Designing an antibody Fv against a helix-turn-helix protein

The target is a helix-turn-helix domain protein from Acidobacteriaceae, possibly one domain of a longer chain. Its binding site spans several helices and their connecting loops.

Target sequence: MNLSSVGIPSNTNGQDASVNQSYSLPRDISSRFGRRLRELRQSRNLTQLAMAEQFGIDRSFISDVECGRKSISLPTLEVMALGFKLSLSDILRGI

Starting Fv: VH: QVQLQQPGTELVNPGASLKMSCKTSGYSVYYLIIHWVKQTPGQGLEWIGAIQAIADYISYSQKFKGKATLTTDTSSSTAYMQLSSLTSEDSAVYYCARQRSEFLAYWGQGTSVTVSS VL: QIVLTQSPSSLAVSVGEKVTLSCKSSQSLLDEEAQLNLLAWYQQKSGRSPKLLLHWASTRESGVPDRFTGSGSGTDFTLTISSVKAEDLAVYYCQQRYENPSTFGGGTKLEIK

Numbering is sequential along each chain, with no antibody scheme. All structures and outcomes here are computed predictions, and real binding may differ.

Initially, the heavy chain lies across target G56, D58, F61 and S73 to V79. The light chain faces target R41 and T47 to L49, and both chains reach target D58 and R59. Each candidate edits the running best, at first the starting Fv.

1. With light-chain E33Y/N100L in place, the binder is predicted to underperform the running best. E33 in CDR-L1 forms a salt bridge with target R41, rests against T47 and hydrogen-bonds to the Q48 backbone, while N100 in CDR-L3 grazes target S60. Neither replacement holds a steady contact, and the pose shifts. Losing the charge pair plausibly contributes.

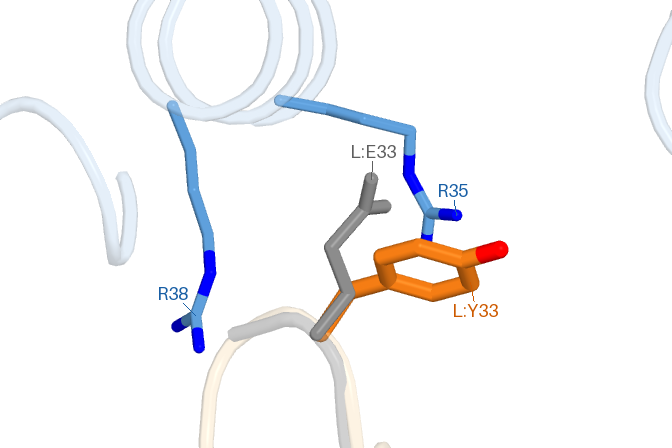
Light-chain E33Y near target R35 and R38, with the old binder overlaid on the new pose, the old side chain gray, the new orange and target residues blue. Only one of the repeated predictions is pictured each time, with dashes for its possible hydrogen bonds; the text goes by what most predictions agree on, which may be fewer bonds.

2. Adding heavy-chain I33R and light-chain L38Y should make binding much weaker. I33 in CDR-H1 sits against target D58, and L38 in CDR-L1 brushes target R59. Arginine might seem a good partner for aspartate, but no reliable pose emerges. Either larger side chain could crowd the interface.

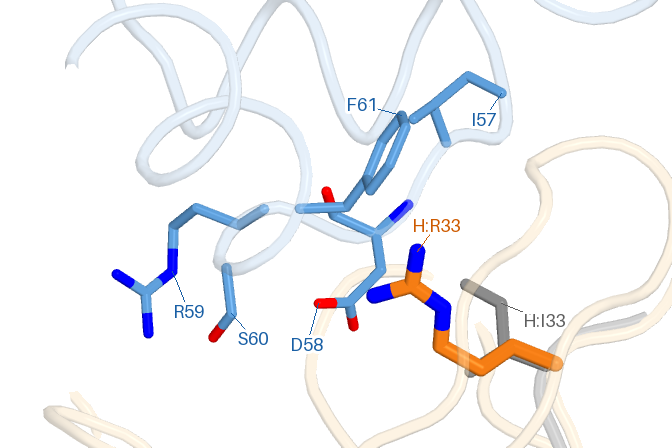
Heavy-chain I33R overlaid on the earlier pose, near target D58 and R59.

3. Basically, light-chain A34I/R97E pushes predicted binding sharply downward. A34 nestles against target T47 and L49, and R97 in CDR-L3 forms a salt bridge with target D58. The variant has no dependable pose. Glutamate would probably repel D58, and isoleucine may overfill the alanine's space.

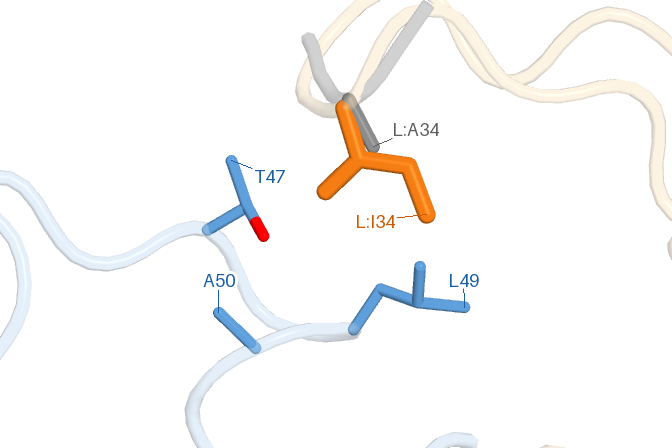
Light-chain A34I overlaid on the earlier pose, near target T47 and L49.

4. Introduced together, heavy-chain I58T and light-chain Y98L are a predicted improvement for binding. Position 58 in CDR-H2 goes from skimming target K70 to hydrogen-bonding it through its own backbone. L98 keeps the tyrosine's backbone bond to target R59, so that bond needs no aromatic ring. Heavy-chain Y57 and light-chain N100 gain hydrogen bonds to target S60. Both edits carry forward.

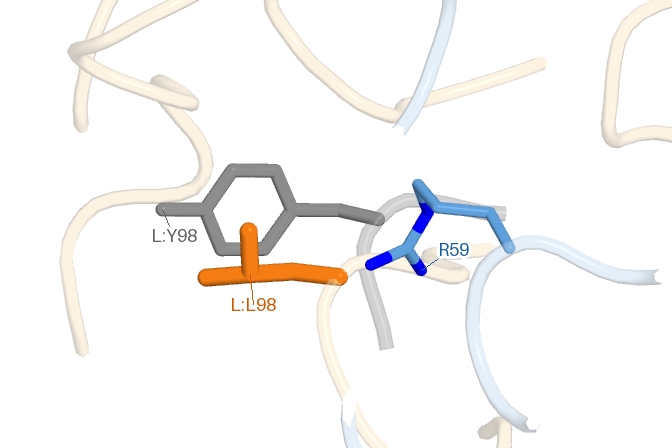
Light-chain Y98L beside target R59.

5. Heavy-chain A55K/Y57K is expected to leave the Fv a far weaker binder. Both CDR-H2 residues lie against target F61, with Y57 also meeting target D58, S60 and K70. The variant cannot be placed with confidence. Lysines probably suit neither the phenyl ring of F61 nor the positive charge of K70.

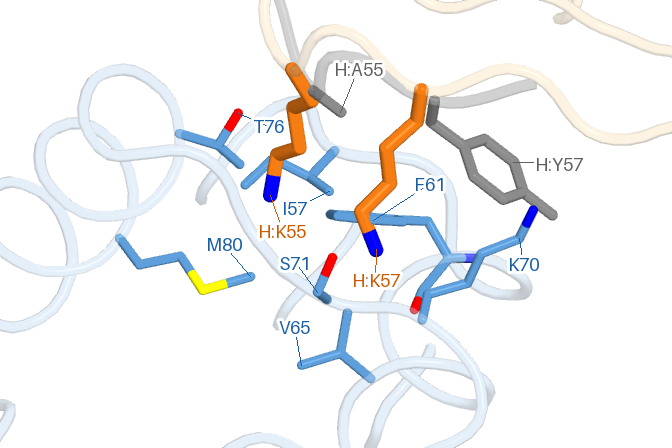
Heavy-chain A55K/Y57K overlaid on the earlier pose, near target F61, K70 and T76.

6. Binding-wise, the variant with heavy-chain T58I and light-chain E99N is predicted to be essentially unchanged. Restoring isoleucine preserves the backbone bond to target K70, and N99 only grazes target R59, where glutamate had no steady partner. This suggests threonine is not essential to the gain in candidate 4. Neither edit is kept.

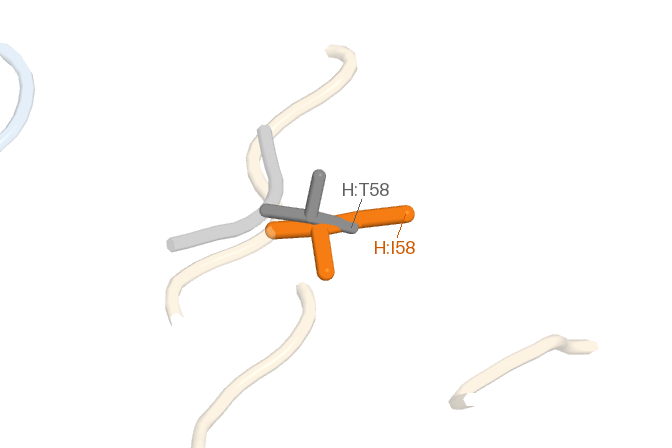
Heavy-chain T58I, with no target residue close enough to draw.

7. With heavy-chain E102Y and light-chain L36E in place, the binder is predicted to fall far below the running best. E102 in CDR-H3 forms a salt bridge with target R59, though close to the like charge of target D58. Tyrosine substitutes a hydrogen bond, while E36 in CDR-L1 settles against target L49. CDR-H2 loses contacts with target D58, K70 and S73, perhaps because the bulky ring displaces the heavy chain.

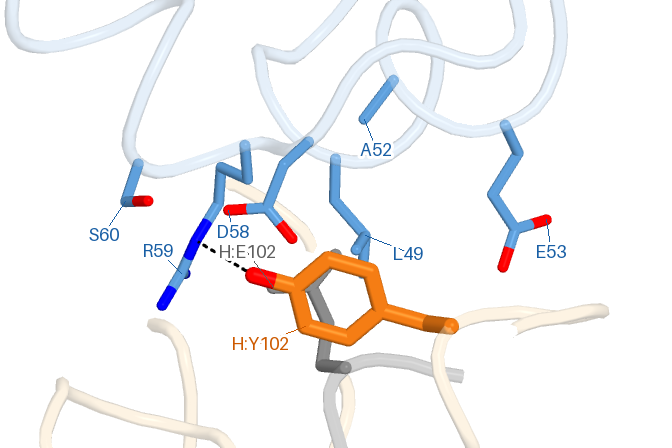
Heavy-chain E102Y among target L49, E53, D58 and R59.

8. Adding heavy-chain I33P and light-chain A34P should weaken binding greatly. Light-chain P34 still meets target L49 and also touches T47, but heavy-chain P33 scarcely reaches target D58. Heavy-chain Y57 loses its hold on target D58 and S60. Proline restricts the backbone and may distort either loop.

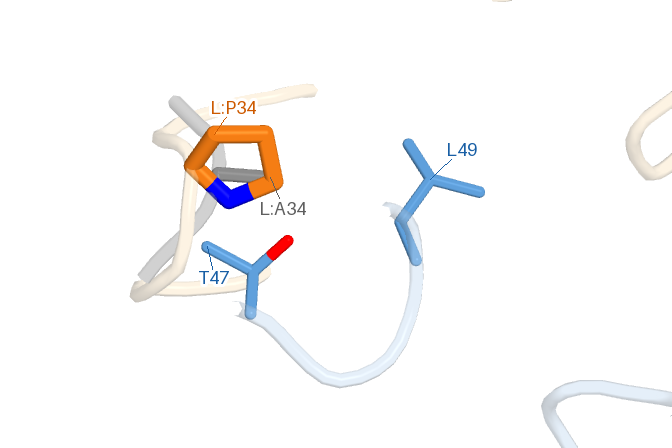
Light-chain A34P beside target T47 and L49.

9. Basically, light-chain E33L/L36I pushes modelled binding downward. L33 gives up the salt bridge with target R41 and only brushes T47, while position 36 stays marginal to target L49. As in candidate 1, the likely cost is an uncharged residue replacing the arginine's partner.

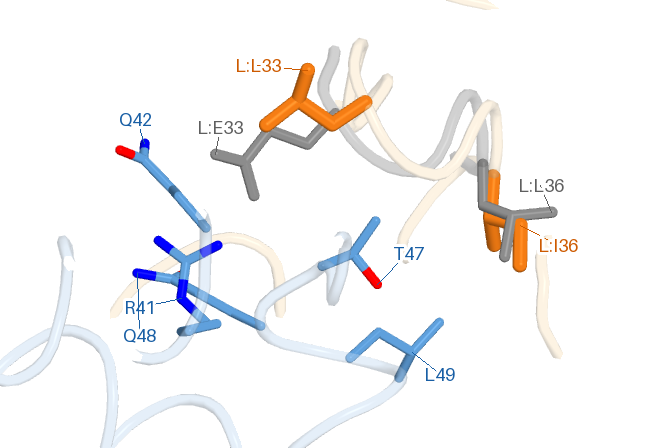
Light-chain E33L/L36I near target R41, T47 and L49.

10. Introduced into this binder, heavy-chain E102Q and light-chain L36K are expected to improve binding. Q102 stays against target L49 and R59, trading the salt bridge for hydrogen bonds to E53 and the R59 backbone. K36 now lies against target L49. A neutral amide plausibly suits a spot flanked by two acids, without tyrosine's bulk, though the edits' shares cannot be separated. Both carry forward, despite some lost CDR-H2 contacts.

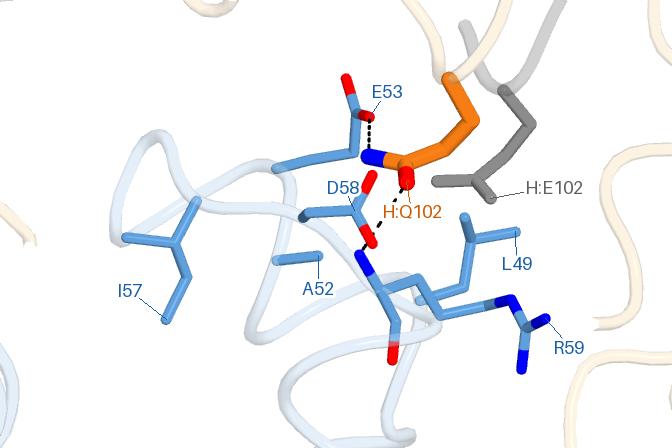
Heavy-chain E102Q among target L49, E53, D58 and R59.

11. Heavy-chain Q52M/Y57I leaves the Fv a weaker binder in the prediction. Q52 in CDR-H2 hydrogen-bonds to the target G56 backbone and leans on I57, whereas methionine just grazes G56. Isoleucine at heavy-chain 57 keeps target F61 but no longer covers D58. Bonds to target K70 and S73 also go, suggesting that the loop's polar groups help seat it.

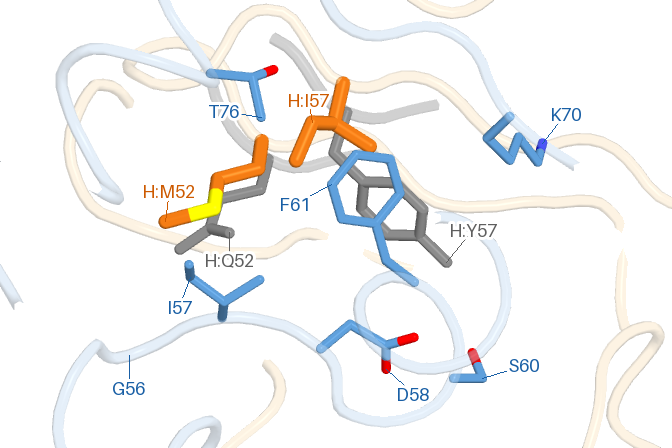
Heavy-chain Q52M/Y57I near target G56, D58 and F61.

12. Binding-wise, the variant with heavy-chain Q52E and light-chain D31G is predicted to be severely impaired. E52 still touches target I57 but loses the G56 bond, probably because a carboxylate cannot donate to a backbone carbonyl. G31 in CDR-L1 drops faint contacts with target L49 and R59. CDR-H2 rearranges its contacts, losing the bond from heavy-chain D56 to target S73.

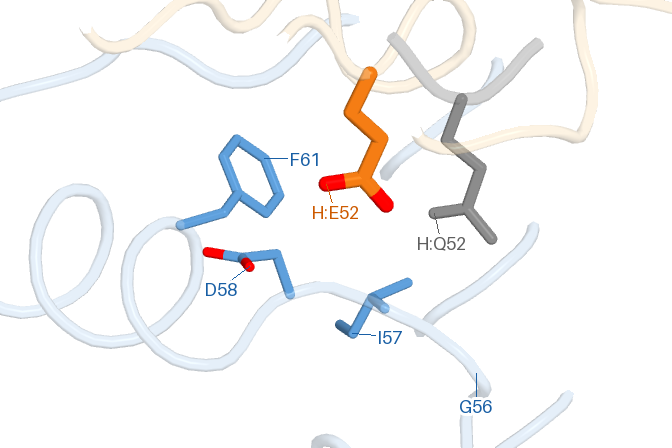
Heavy-chain Q52E near target G56, I57 and D58.

13. With heavy-chain D56Q/Q99Y in place, the binder should badly underperform the running best. Q56 rests on target P75 in place of hydrogen-bonding S73. Y99 in CDR-H3 bonds to the target I57 backbone, giving up the glutamine's bond to D58. The longer side chains apparently overshoot their original partners.

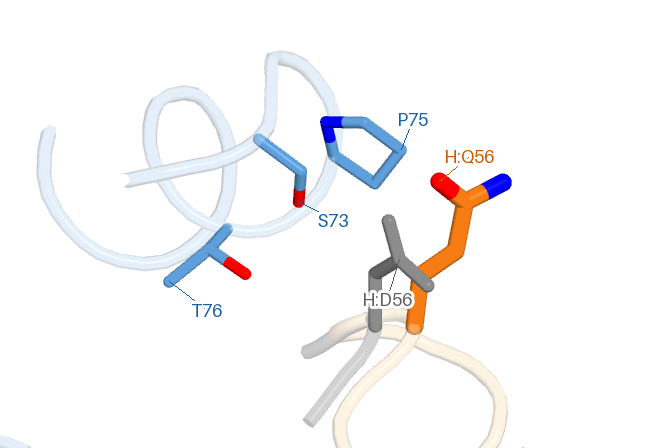
Heavy-chain D56Q near target S73, P75 and T76.

14. Adding heavy-chain Q102Y and light-chain E33Y should make binding far weaker. The edits remove the glutamine that bonds target E53 and R59 and the glutamate paired with target R41, and no trustworthy pose results. Each tyrosine has already appeared in a poorer candidate, so either may be responsible.

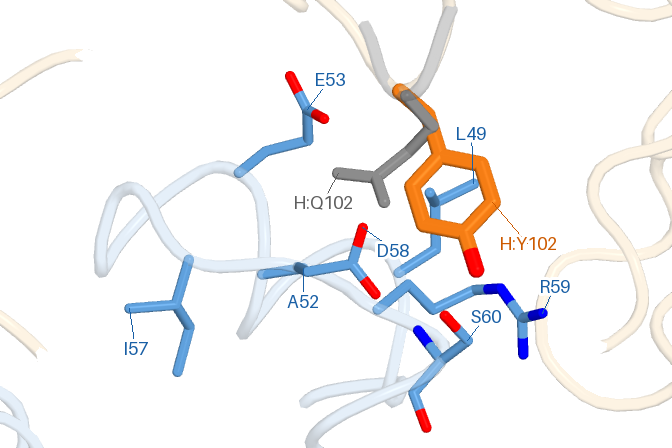
Heavy-chain Q102Y overlaid on the earlier pose, near target L49, E53 and R59.

15. Basically, heavy-chain I54V/S101A pushes predicted binding upward. In CDR-H2, isoleucine's packing against target V79 gives way to valine's light touch on P75 and V79. Position 101 in CDR-H3 remains marginal to target E53. These contacts do not explain the gain. Both edits carry forward.

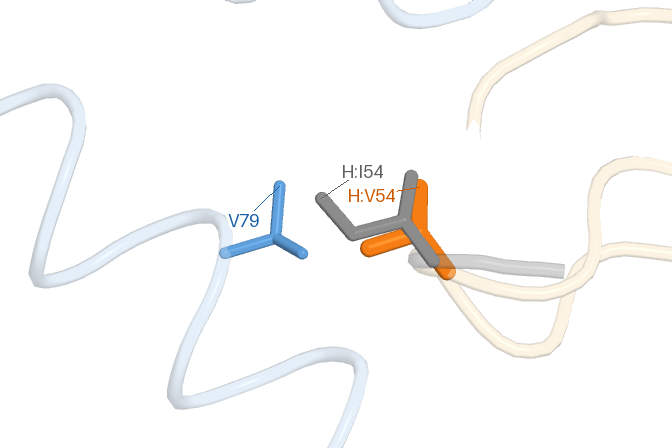
Heavy-chain I54V beside target V79.

16. Introduced together, heavy-chain D56I and light-chain L38Y are a large predicted setback for binding. I56 cannot hydrogen-bond to target S73 and lies on P75, while Y38 sits against target R59 as leucine does. Heavy-chain Q102 loses its bond to target E53. New CDR-L3 bonds to target S60 and D64 apparently do not compensate.

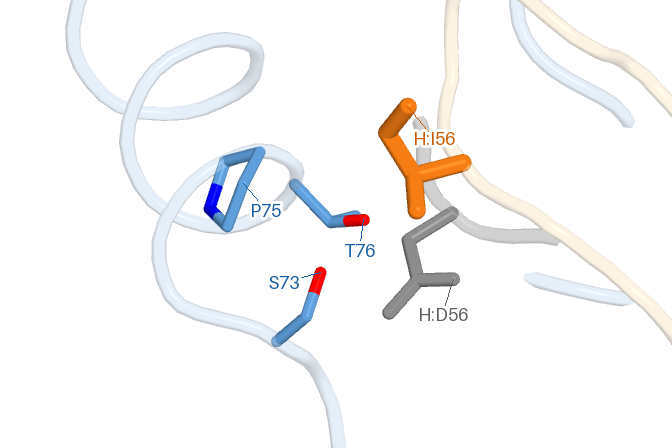
Heavy-chain D56I near target S73, P75 and T76.

17. Heavy-chain D56T with light-chain A34V is expected to leave a much weaker binder. No convincing pose is found. Threonine may not reproduce the aspartate's bond to target S73, and valine may crowd target T47 and L49, as suspected for isoleucine in candidate 3.

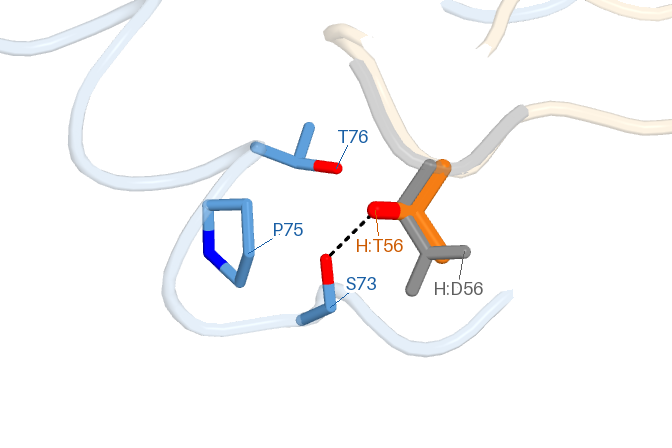
Heavy-chain D56T overlaid on the earlier pose, near target S73, P75 and T76.

18. Binding-wise, the light-chain R97K/L98I variant is about unchanged in the prediction. Lysine keeps the salt bridge with target D58, and both positions keep their backbone bonds to R59, although light-chain N100 loses its bond to target S60. Either positive residue seems adequate at 97. Neither edit is kept.

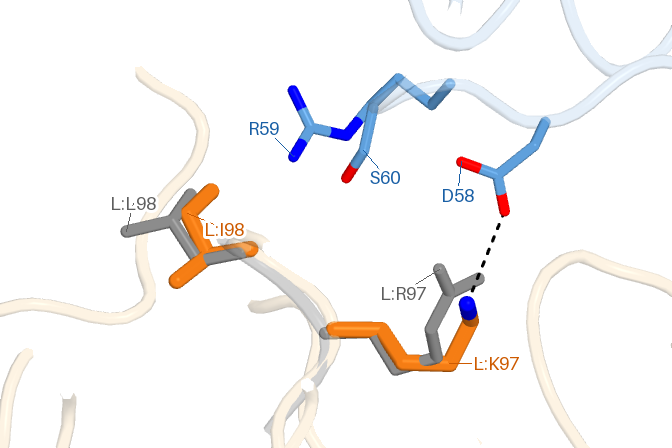
Light-chain R97K/L98I near target D58, R59 and S60.

The overall best is candidate 15, carrying heavy-chain I54V/I58T/S101A/E102Q and light-chain L36K/Y98L. It is predicted to bind far better than the starting Fv, with a confidently modelled interface.

Final Fv: VH: QVQLQQPGTELVNPGASLKMSCKTSGYSVYYLIIHWVKQTPGQGLEWIGAIQAVADYTSYSQKFKGKATLTTDTSSSTAYMQLSSLTSEDSAVYYCARQRAQFLAYWGQGTSVTVSS VL: QIVLTQSPSSLAVSVGEKVTLSCKSSQSLLDEEAQKNLLAWYQQKSGRSPKLLLHWASTRESGVPDRFTGSGSGTDFTLTISSVKAEDLAVYYCQQRLENPSTFGGGTKLEIK

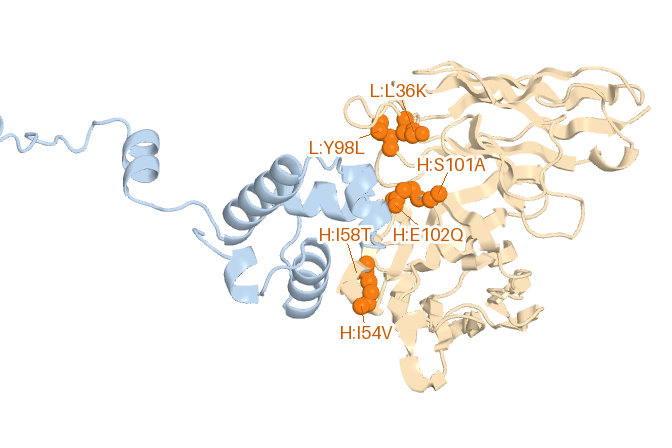
The final complex, with the target pale blue, the binder pale orange and side chains differing from the start as orange spheres.

Since every candidate pairs two edits, single-position preferences are inferences. At the center of the site, target D58 and R59, the predictions favor a positive residue at light-chain 97, glutamine at heavy-chain 99 and 102, and backbone bonds from CDR-L3, with an aliphatic residue sufficient at light-chain 98.

On one flank, they favor glutamate at light-chain 33 for target R41, with a small alanine at 34 and lysine at 36 against target L49. On the other, they favor heavy-chain Q52 for the target G56 backbone, D56 for target S73, and I33 and Y57 over target D58, with the tyrosine also covering F61.

The predictions argue against stripping these polar partners, placing lysines against target F61, putting proline at heavy-chain 33 or light-chain 34, and adding bulk at light-chain 34 and 38 or heavy-chain 102.